# Mutations in a minibinder designed against a Leptospirillum alcohol dehydrogenase

The target was an alcohol dehydrogenase from Leptospirillum, or possibly one domain of it.

Target sequence: MKAYVIDHVADDPGHALRAVEKNPPLPGPGEVRVRMRSASLNFRDLRIFRGQYRPSLPLPLVPLSDGCGIVEAIGDHVREFIPGDRVATTFFQDAPSGGSPASSSRVTLGCERDGVLSEWVTVPASGLVPVPDHLSDSEASTLTCAGLTAWNALMEGDSVRPGEVVLIQGTGGVSIFALQFARLSGCRTIVLSRHDEKLERARKLGASETINIRACPQWEQEVLKRTDGRGVDRVIEVTGGESLPRSLEATRTGGQIQVIGVLSGVESRVSLLPVLMKEIRLRGLLVGDRPMFLRMNRAVEANRLIPVVDRIFSFEEAVEAYRMLDRGAAFGKLVVRIADP

Starting binder sequence: GEEAERIRRQIELLQRVAAKNRQPIIDRYIAKGLTREQAEELYEMTLRTFRVLFLIDVVDHGERFTEEKLSQAFRNFARGELFDERRRRGMI

Computed backbone of the complex, before any changes:
């Protein structure tokens, strides 16, 4: 079976990743072997091969968490799936029931364990979900991390309500899913980007408003202007760093900031006064669990939502997919086709 | 108990690894164009962030670092993320 592995840490994906031949084991009790069709990239996958995500990586490591494929074989006691079922992988593999996994032990594909950038993967049955029927394999492969993160940020816990204003940073995978889910929920959306062409694409997807942050460096003031001084109800914070103080200014009294990513930095100097005086809630979240995924899939099915796939790369082009992601060139998700239907 | 003792020894190991690597990392940051003050601030931020990830590995995943493995992990971590001008410039 063809696979990619990270066999050492490097700055360039062409040096870190190597194509290999290997055979997947037969599935043990409770396990499922999946013939992979498509996999998608997340920003963390850049940090993983660079040694900037987790101090201890089990090298050599098959990368990527997000995949869609066909069940090929099942081990003993598997009742959830049969051969021929179309499935997507879950990000966390150690939380089979509803609620939180053991709080101190989270295992993800493409980081703690071999991921999905291979022709076959063997995982616990609890590490898979059925795929919405209307989605292509490539579209379904985008749901595992980016889709579920956006769903969790908007819909789980204190969900958005119709008429609320959602500020969305950038046009990457999480951001575009957040745009789609906010629109389905009747929200007004403001999308930030450095690129007019990406903002035009966001408007065509139904963004209510857009701001080019190169043209408007003090974008938090523009957000306040467009909200009549009130601010937004919810911020999808994927940037971190210098963005967070601006997000605090742009957020209304009683609003919330969903802390999801740190593209520009893991630390921020912030004044506590806006947090205190405006009673702003900062909520960290890390993707979501299997029950959330199943809830998201019902909404995707009911609304016939189509994930945005910017480009599909061949298996041999995997390194170029990483490079495109690293350049910030993507709108929505980048996918690697592993096998034809 | 034994688990607490293991974790304590790993924390002490990080302290030694951080101390040994501090000046070489700061020197590298200065060579990339930072002032000494900026480089020292970046180093401390890097160490604080790495410690969070380190404790997740040690406490949550049961990791037992050797000095060599931990030193390499810390140097790899310090090499890139916080200096990436492309990521620092942009919301995407």
């Amino acid at each position: 079976m063809k696979a990619y592995v990270i066999d050492h840490v490097a700055d360039d994906p062409g040096h870190a990743l190597r194509a290999v031949e290997k055979n997947p084991p037969l599935p043990g009790p409770g396990e499922v072997r999946v013939r992979m069709r498509s996999a998608s990239l997340n920003f963390r996958d850049l940090r993983i091969f660079r040694g900037q995500y987790r101090p201890s990586l089990p090298l050599p490591l098959v990368p990527l968490s997000d995949g869609c494929g066909i069940v090929e074989a099942i081990g003993d006691h598997v009742r959830e799936f049969i051969p021929g079922d179309r499935v997507a992988t879950t990000f966390f593999q150690d939380a089979p029931s509803g609620g939180s996994p053991a709080s101190s032990s989270r295992v993800t594909l493409g980081c703690e364990r071999d991921g999905v950038l291979s022709e076959w993967v063997t995982v616990p049955a609890s590490g898979l979900v059925p795929v919405p029927d209307h989605l292509s394999d490539s579209e379904a492969s985008t749901l595992t991390c980016a889709g579920l993160t956006a769903w969790n940020a908007l819909m789980e816990g204190d969900s958005v309500r119709p008429g609320e204003v959602v500020l969305i940073q950038g046009t990457g995978g999480v951001s575009i899913f957040a745009l789609q889910f906010a629109r389905l929920s009747g929200c007004r959306t403001i999308v930030l980007s450095r690129h007019d062409e990406k903002l035009e694409r966001a408007r065509k997807l139904g963004a209510s408003e857009t701001i080019n942050i190169r043209a408007c460096p003090q974008w938090e003031q523009e957000v306040l202007k467009r909200t009549d001084g009130r601010g937004v109800d919810r911020v999808i914070e994927v940037t971190g760093g210098e963005s967070l103080p601006r997000s605090l200014e742009a957020t209304r009294t009683g609003g919330q900031i969903q802390v999801i990513g740190v593209l520009s930095g893991v630390e921020s100097r912030v004044s506590l006064l806006p947090v205190l005086m405006k009673e702003i809630r900062l909520r960290g979240l890390l993707v979501g669990d299997r029950p959330m995924f199943l809830r998201m899939n019902r909404a995707v099915e009911a609304n016939r939502l189509i994930p945005v796939v910017d480009r599909i790369f061949s298996f041999e082009e995997a390194v170029e997919a990483y490079r495109m992601l690293d350049r910030g060139a993507a709108f929505g998700k980048l996918v690697v086709r592993i096998a034809d239907p | 108990g034994e688990e607490a003792e293991r974790i304590r020894r790993q924390i002490e190991l990080l302290q030694r690894v951080a101390a040994k690597n501090r000046q070489p990392i700061i020197d590298r940051y200065i060579a990339k164009g930072l002032t000494r003050e900026q480089a020292e601030e970046l180093y401390e931020m890097t160490l604080r962030t790495f410690r969070v990830l380190f404790l997740i590995d040690v406490v949550d995943h049961g990791e037992r670092f050797t000095e060599e493995k931990l030193s390499q992990a810390f140097r790899n971590f310090a090499r890139g993320e916080l200096f990436d001008e492309r990521r620092r410039r942009g919301m995407i």

All structures and effects on binding described here were predicted computationally, and none was measured in a laboratory.

## The binder's C-terminal end

The first mutant changed Arg89 to Tyr in helix 3, where the arginine's backbone had hydrogen-bonded to target Arg194. The mutation left a weaker predicted binder, and the starting design remained the parent sequence. The mutant could not be placed reliably on the target, so its contacts offered no explanation.

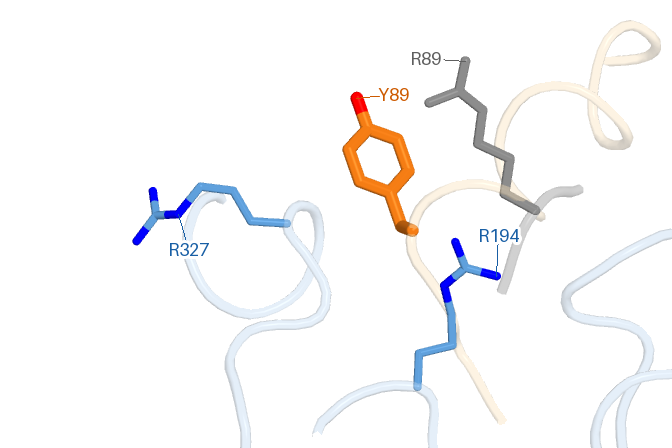
Arg89 (gray) to Tyr (orange), overlaid on the earlier pose, with target Arg194 and Arg327 (blue). Dashes in these pictures mark polar contacts in a single prediction; the description keeps to bonds found in a majority of the models.

Ile92 to Thr altered the terminal residue, which had only grazed target Gln169, Gly170, Thr171 and Leu192. This mutant gained predicted affinity and became the parent sequence. Thr92 made no stable contact, but the binder shifted: its Gly80 backbone and Glu81 hydrogen-bonded to target Gln52, and its Phe83 met target Arg50. The benefit probably came from this repositioning.

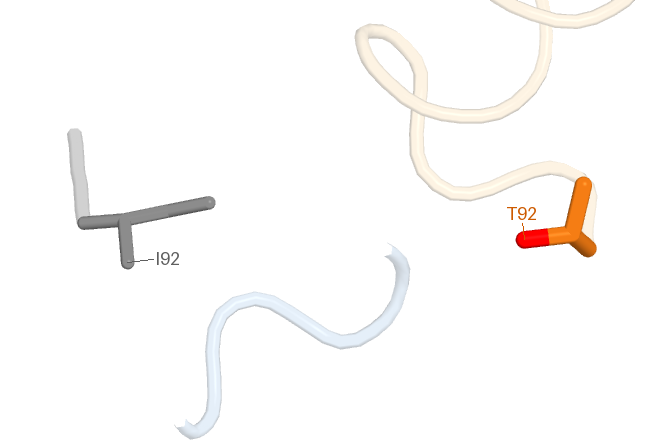
Ile92 to Thr, with the old binder overlaid on the new pose and no target residue near enough to draw.

## Helices 2 and 3 along target Arg50 to Pro55

Phe77 to Trp enlarged a helix 3 residue that lay against target Gln52. The mutant was predicted to be on par with the parent sequence and was not retained. Tryptophan also reached target Tyr53 and Arg54, but binder Glu81 lost its hydrogen bond to Gln52, perhaps cancelling the gain.

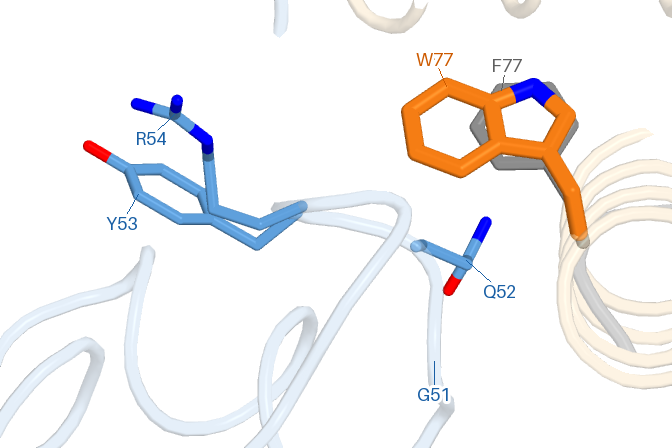
Phe77 to Trp, with target Gly51, Gln52, Tyr53 and Arg54.

In helix 2, Arg48 to Met and Leu53 to Val were combined. The arginine had formed a salt bridge with target Glu267, and the leucine had rested on target Pro55. The pair left the binder weaker in the prediction. Val53 still touched Pro55, while Met48 hardly reached Glu267. Either the lost charge pair or the shorter side chain at 53 could have been responsible.

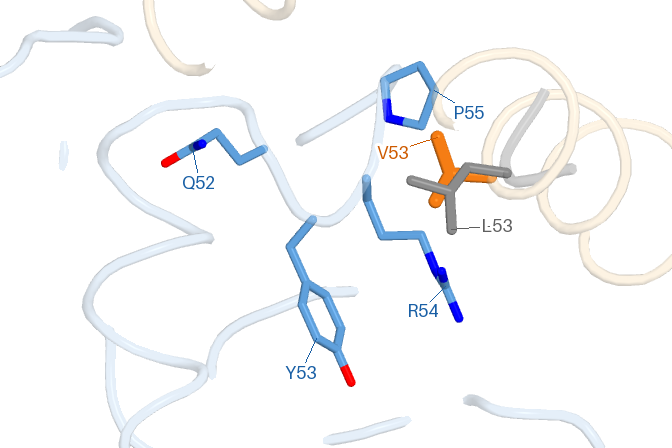
Leu53 to Val, with target Gln52, Tyr53, Arg54 and Pro55.

Gly80 to Ala added a methyl group in helix 3, where the backbone had bonded to target Gln52. The mutant gained substantially in predicted affinity and was carried forward. Ala80 nestled against target Arg50 and Gln52, and binder Arg79 gained contact with target Ala10 and a hydrogen bond to the Arg50 backbone, although binder Asp84 lost its salt bridge to target Arg47. Alanine plausibly filled a small gap while stabilizing the helix.

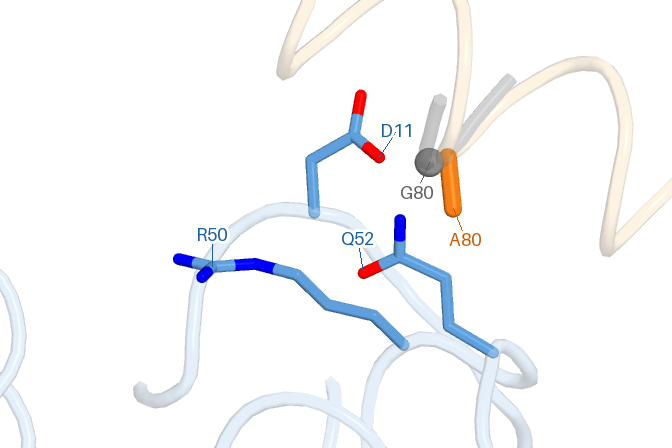
Gly80 to Ala, with target Asp11, Arg50 and Gln52.

Leu53 to Phe was then paired with Phe77 to Trp, at positions that had touched target Pro55 and Gln52, respectively. The result was modelled as a better binder than the parent sequence and replaced it. Both rings contacted target Tyr53 and Pro55, and Trp77 still met Gln52, suggesting a more complete aromatic cover for this loop. Trp77 alone had made little difference in an earlier background, but Phe53 was never tested alone, so neither could be given the credit.

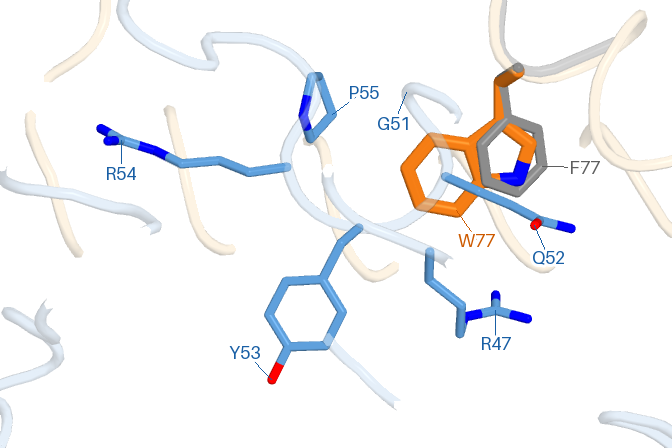
Phe77 to Trp, with target Arg47, Gly51, Gln52, Tyr53, Arg54 and Pro55.

Ala73 to Ser and Asn76 to His changed helix 3 residues lying against target Pro55 and Val9, respectively. Together they left a weaker predicted binder. Both contacts persisted and Ser73 hydrogen-bonded to the Pro55 backbone, while binder His61 parted from target Glu112. Burying a hydroxyl or accommodating the histidine may have cost more than the new bond returned.

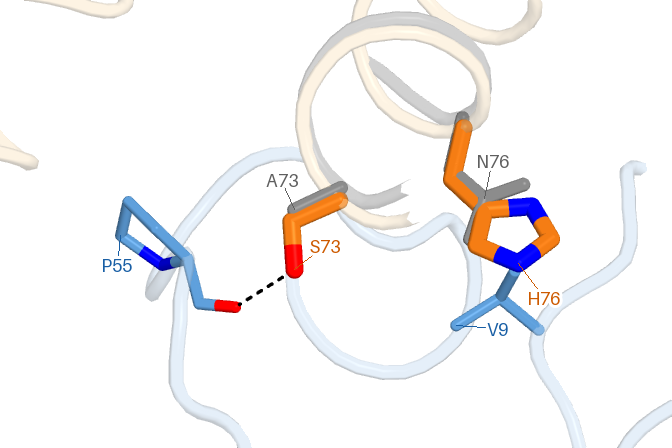
Asn76 to His and Ala73 to Ser, with target Val9 and Pro55.

## Helix 3 near target Gln52, and the binder's preceding loop

Glu81 to Asp shortened a side chain that had hydrogen-bonded to target Gln52. The mutant lost predicted affinity. Asp81 bonded to the same residue, so the contacts did not explain the loss.

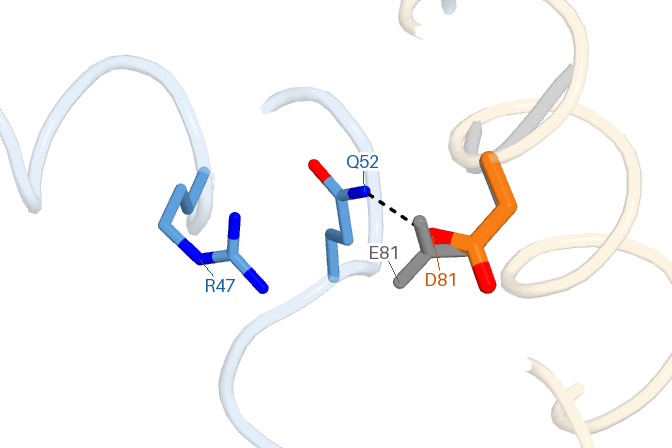
Glu81 to Asp, with target Arg47 and Gln52.

Ala80 to Ser placed a hydroxyl on the methyl group that sat against target Arg50 and Gln52. The prediction was a far poorer binder than the parent sequence. Serine kept both contacts and added a hydrogen bond to Gln52, which perhaps failed to repay the cost of stripping water from a polar group.

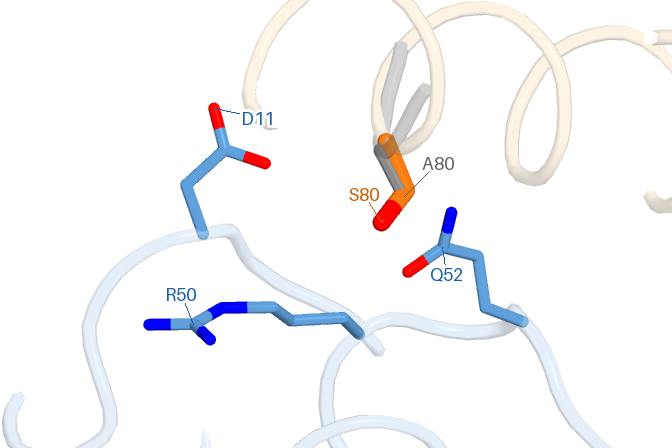
Ala80 to Ser, with target Asp11, Arg50 and Gln52.

Ala80 to His introduced a ring at the same contact with target Arg50 and Gln52. It left a much weaker binder in the model. Histidine touched both and bonded to Gln52, but other contacts rearranged, and binder Phe83 separated from target Asp11. The ring may have been too bulky for the site.

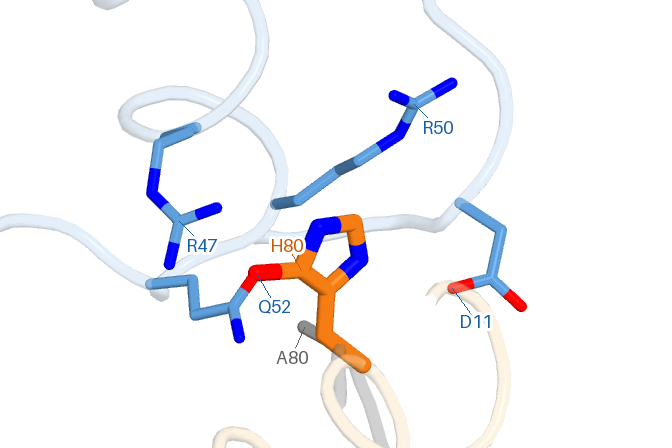
Ala80 to His, with target Asp11, Arg47, Arg50 and Gln52.

Phe65 to Ile, in the loop between helices 2 and 3, replaced a ring that had covered target Pro55 and Ser56. This mutant lost computed affinity. Isoleucine missed Pro55 and only brushed Ser56. Binder Asp57, Glu63 and Trp77 gained contacts with target Arg54 as His61 lost one, but these apparently did not make up for the ring's reach.

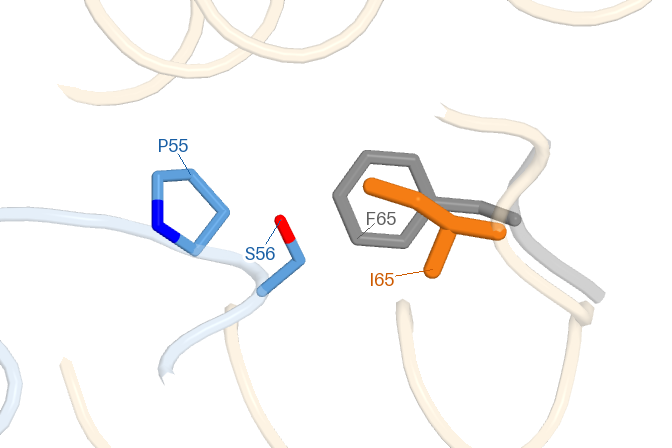
Phe65 to Ile, with target Pro55 and Ser56.

Ala80 to Met put a long nonpolar side chain where alanine had met target Arg50 and Gln52. This mutant was expected to bind far more poorly than the parent sequence. Methionine kept those contacts and reached target Asp11, but binder Glu81 lost its bond to Gln52, and binder Phe83 its contact with Asp11. Taken with glycine, serine and histidine, this suggested that the site favored a side chain both small and nonpolar.

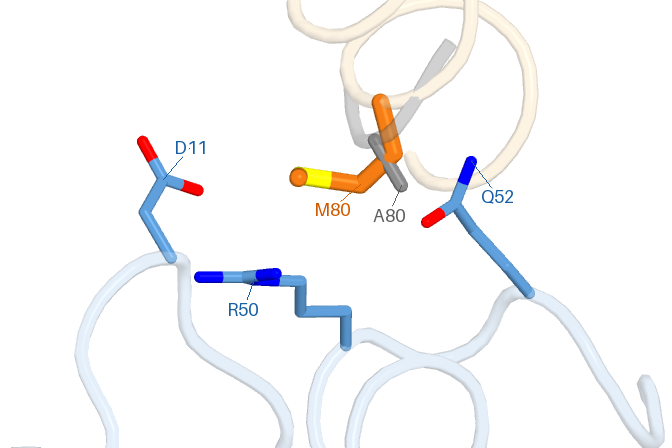
Ala80 to Met, with target Asp11, Arg50 and Gln52.

Phe83 to Met exchanged a helix 3 ring that had lain against target Asp11 and Arg50. The mutation left a weaker predicted binder. Methionine touched both residues, but binder Ala80 lost contact with Arg50, and binder Arg87 lost its hydrogen bond to the backbone of target Asp326. A flat, rigid ring may have seated the helix better against the arginine.

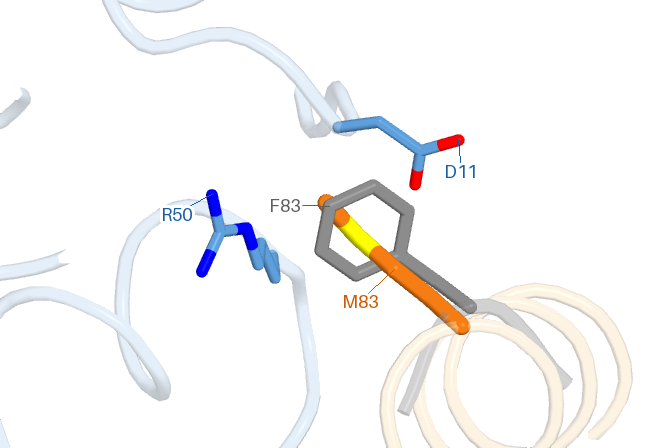
Phe83 to Met, with target Asp11 and Arg50.

Glu81 to Asn and Phe83 to His jointly changed the residue bonded to target Gln52 and the one resting on target Asp11 and Arg50. The double mutant lost predicted affinity. All these contacts survived, and binder Thr49 gained one with target Val266, so the cause was unclear and could not be assigned to either mutation.

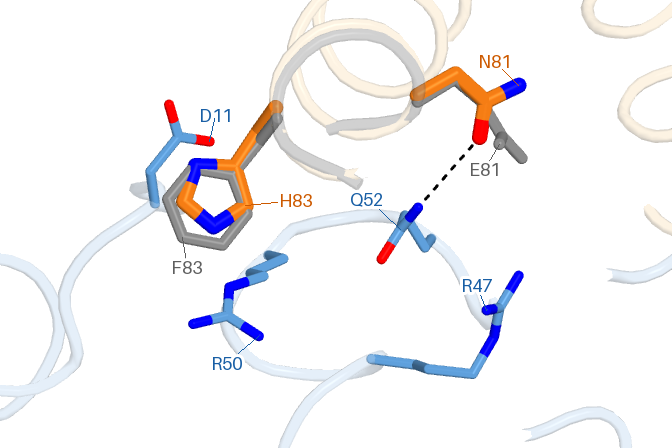
Phe83 to His and Glu81 to Asn, with target Asp11, Arg47, Arg50 and Gln52.

## Charged residues around target Gln52 to Ser56

Phe65 to Arg and Glu81 to Arg replaced the ring on target Pro55 and Ser56 and the acid bonded to target Gln52. The computed result was a far poorer binder than the parent sequence. No reliable binding arrangement emerged. Lost packing or repulsion from target Arg47, Arg50 and Arg54 may have contributed, but neither could be confirmed.

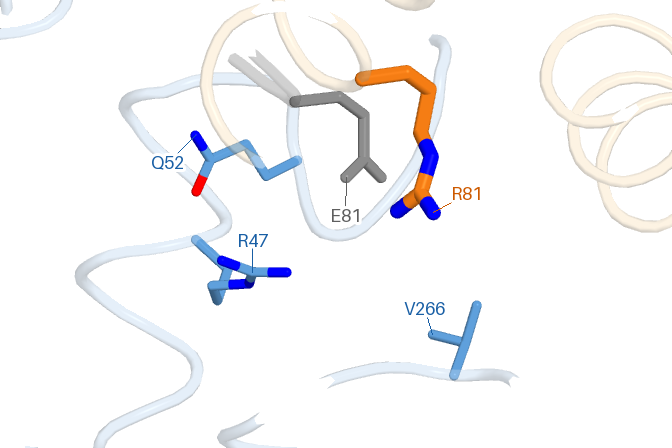
Glu81 to Arg, with target Arg47, Gln52 and Val266.

Asp57 to Asn neutralized a helix 2 residue that had formed a salt bridge with target Arg54 and hydrogen bonds with target Ser56, including its backbone. The mutation left a much weaker predicted binder. Asn57 made only a hydrogen bond to Arg54, while binder Asp60 lost its salt bridge to target Arg106 and binder Phe53 left target Tyr53. The carboxylate probably anchored this stretch of the helix.

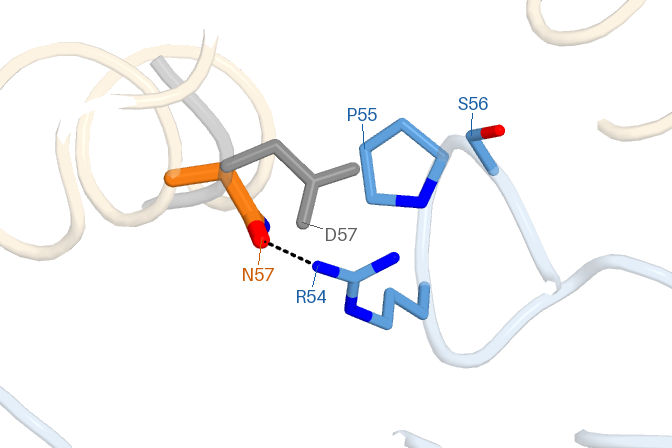
Asp57 to Asn, with target Arg54, Pro55 and Ser56.

## The interface as a whole

The best design carried Leu53 to Phe, Phe77 to Trp, Gly80 to Ala and Ile92 to Thr. It was predicted to bind far better than the starting design, and its interface was modelled with confidence.

Final binder sequence: GEEAERIRRQIELLQRVAAKNRQPIIDRYIAKGLTREQAEELYEMTLRTFRVFFLIDVVDHGERFTEEKLSQAFRNWARAELFDERRRRGMT

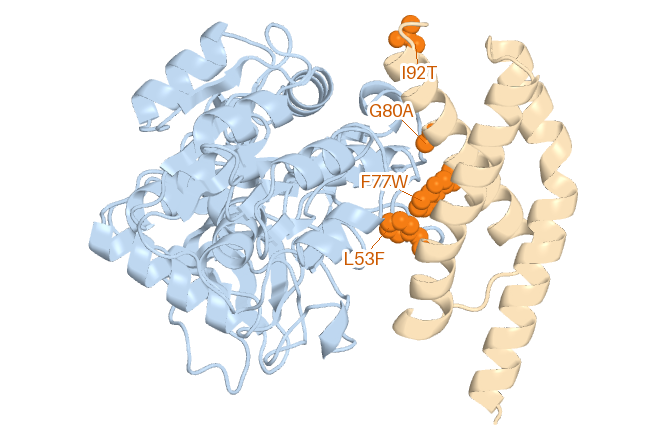
The final complex, with the target pale blue, the binder pale orange and the side chains that differ from the start as orange spheres.

The predictions favored a binder that enclosed the target loop from Gln52 to Ser56 with aromatic rings at positions 53, 65 and 77, supported by its Phe50 and Ala73. Against target Arg50, they preferred alanine at binder position 80 and phenylalanine at 83. They also favored binder Asp57 facing target Arg54 and Ser56, and binder Glu81 facing target Gln52, while Thr92 seemed to help indirectly. Salt bridges from binder Arg48, Asp60 and Arg87 to target Glu267, Arg106 and Asp326, respectively, flanked this core, though none was tested alone.

The predictions weighed most heavily against a polar or bulky residue at 80, neutralizing Asp57, and placing arginines at 65 and 81 together. They also disfavored aliphatic replacements for the rings at 65 and 83, and a shorter acid at 81.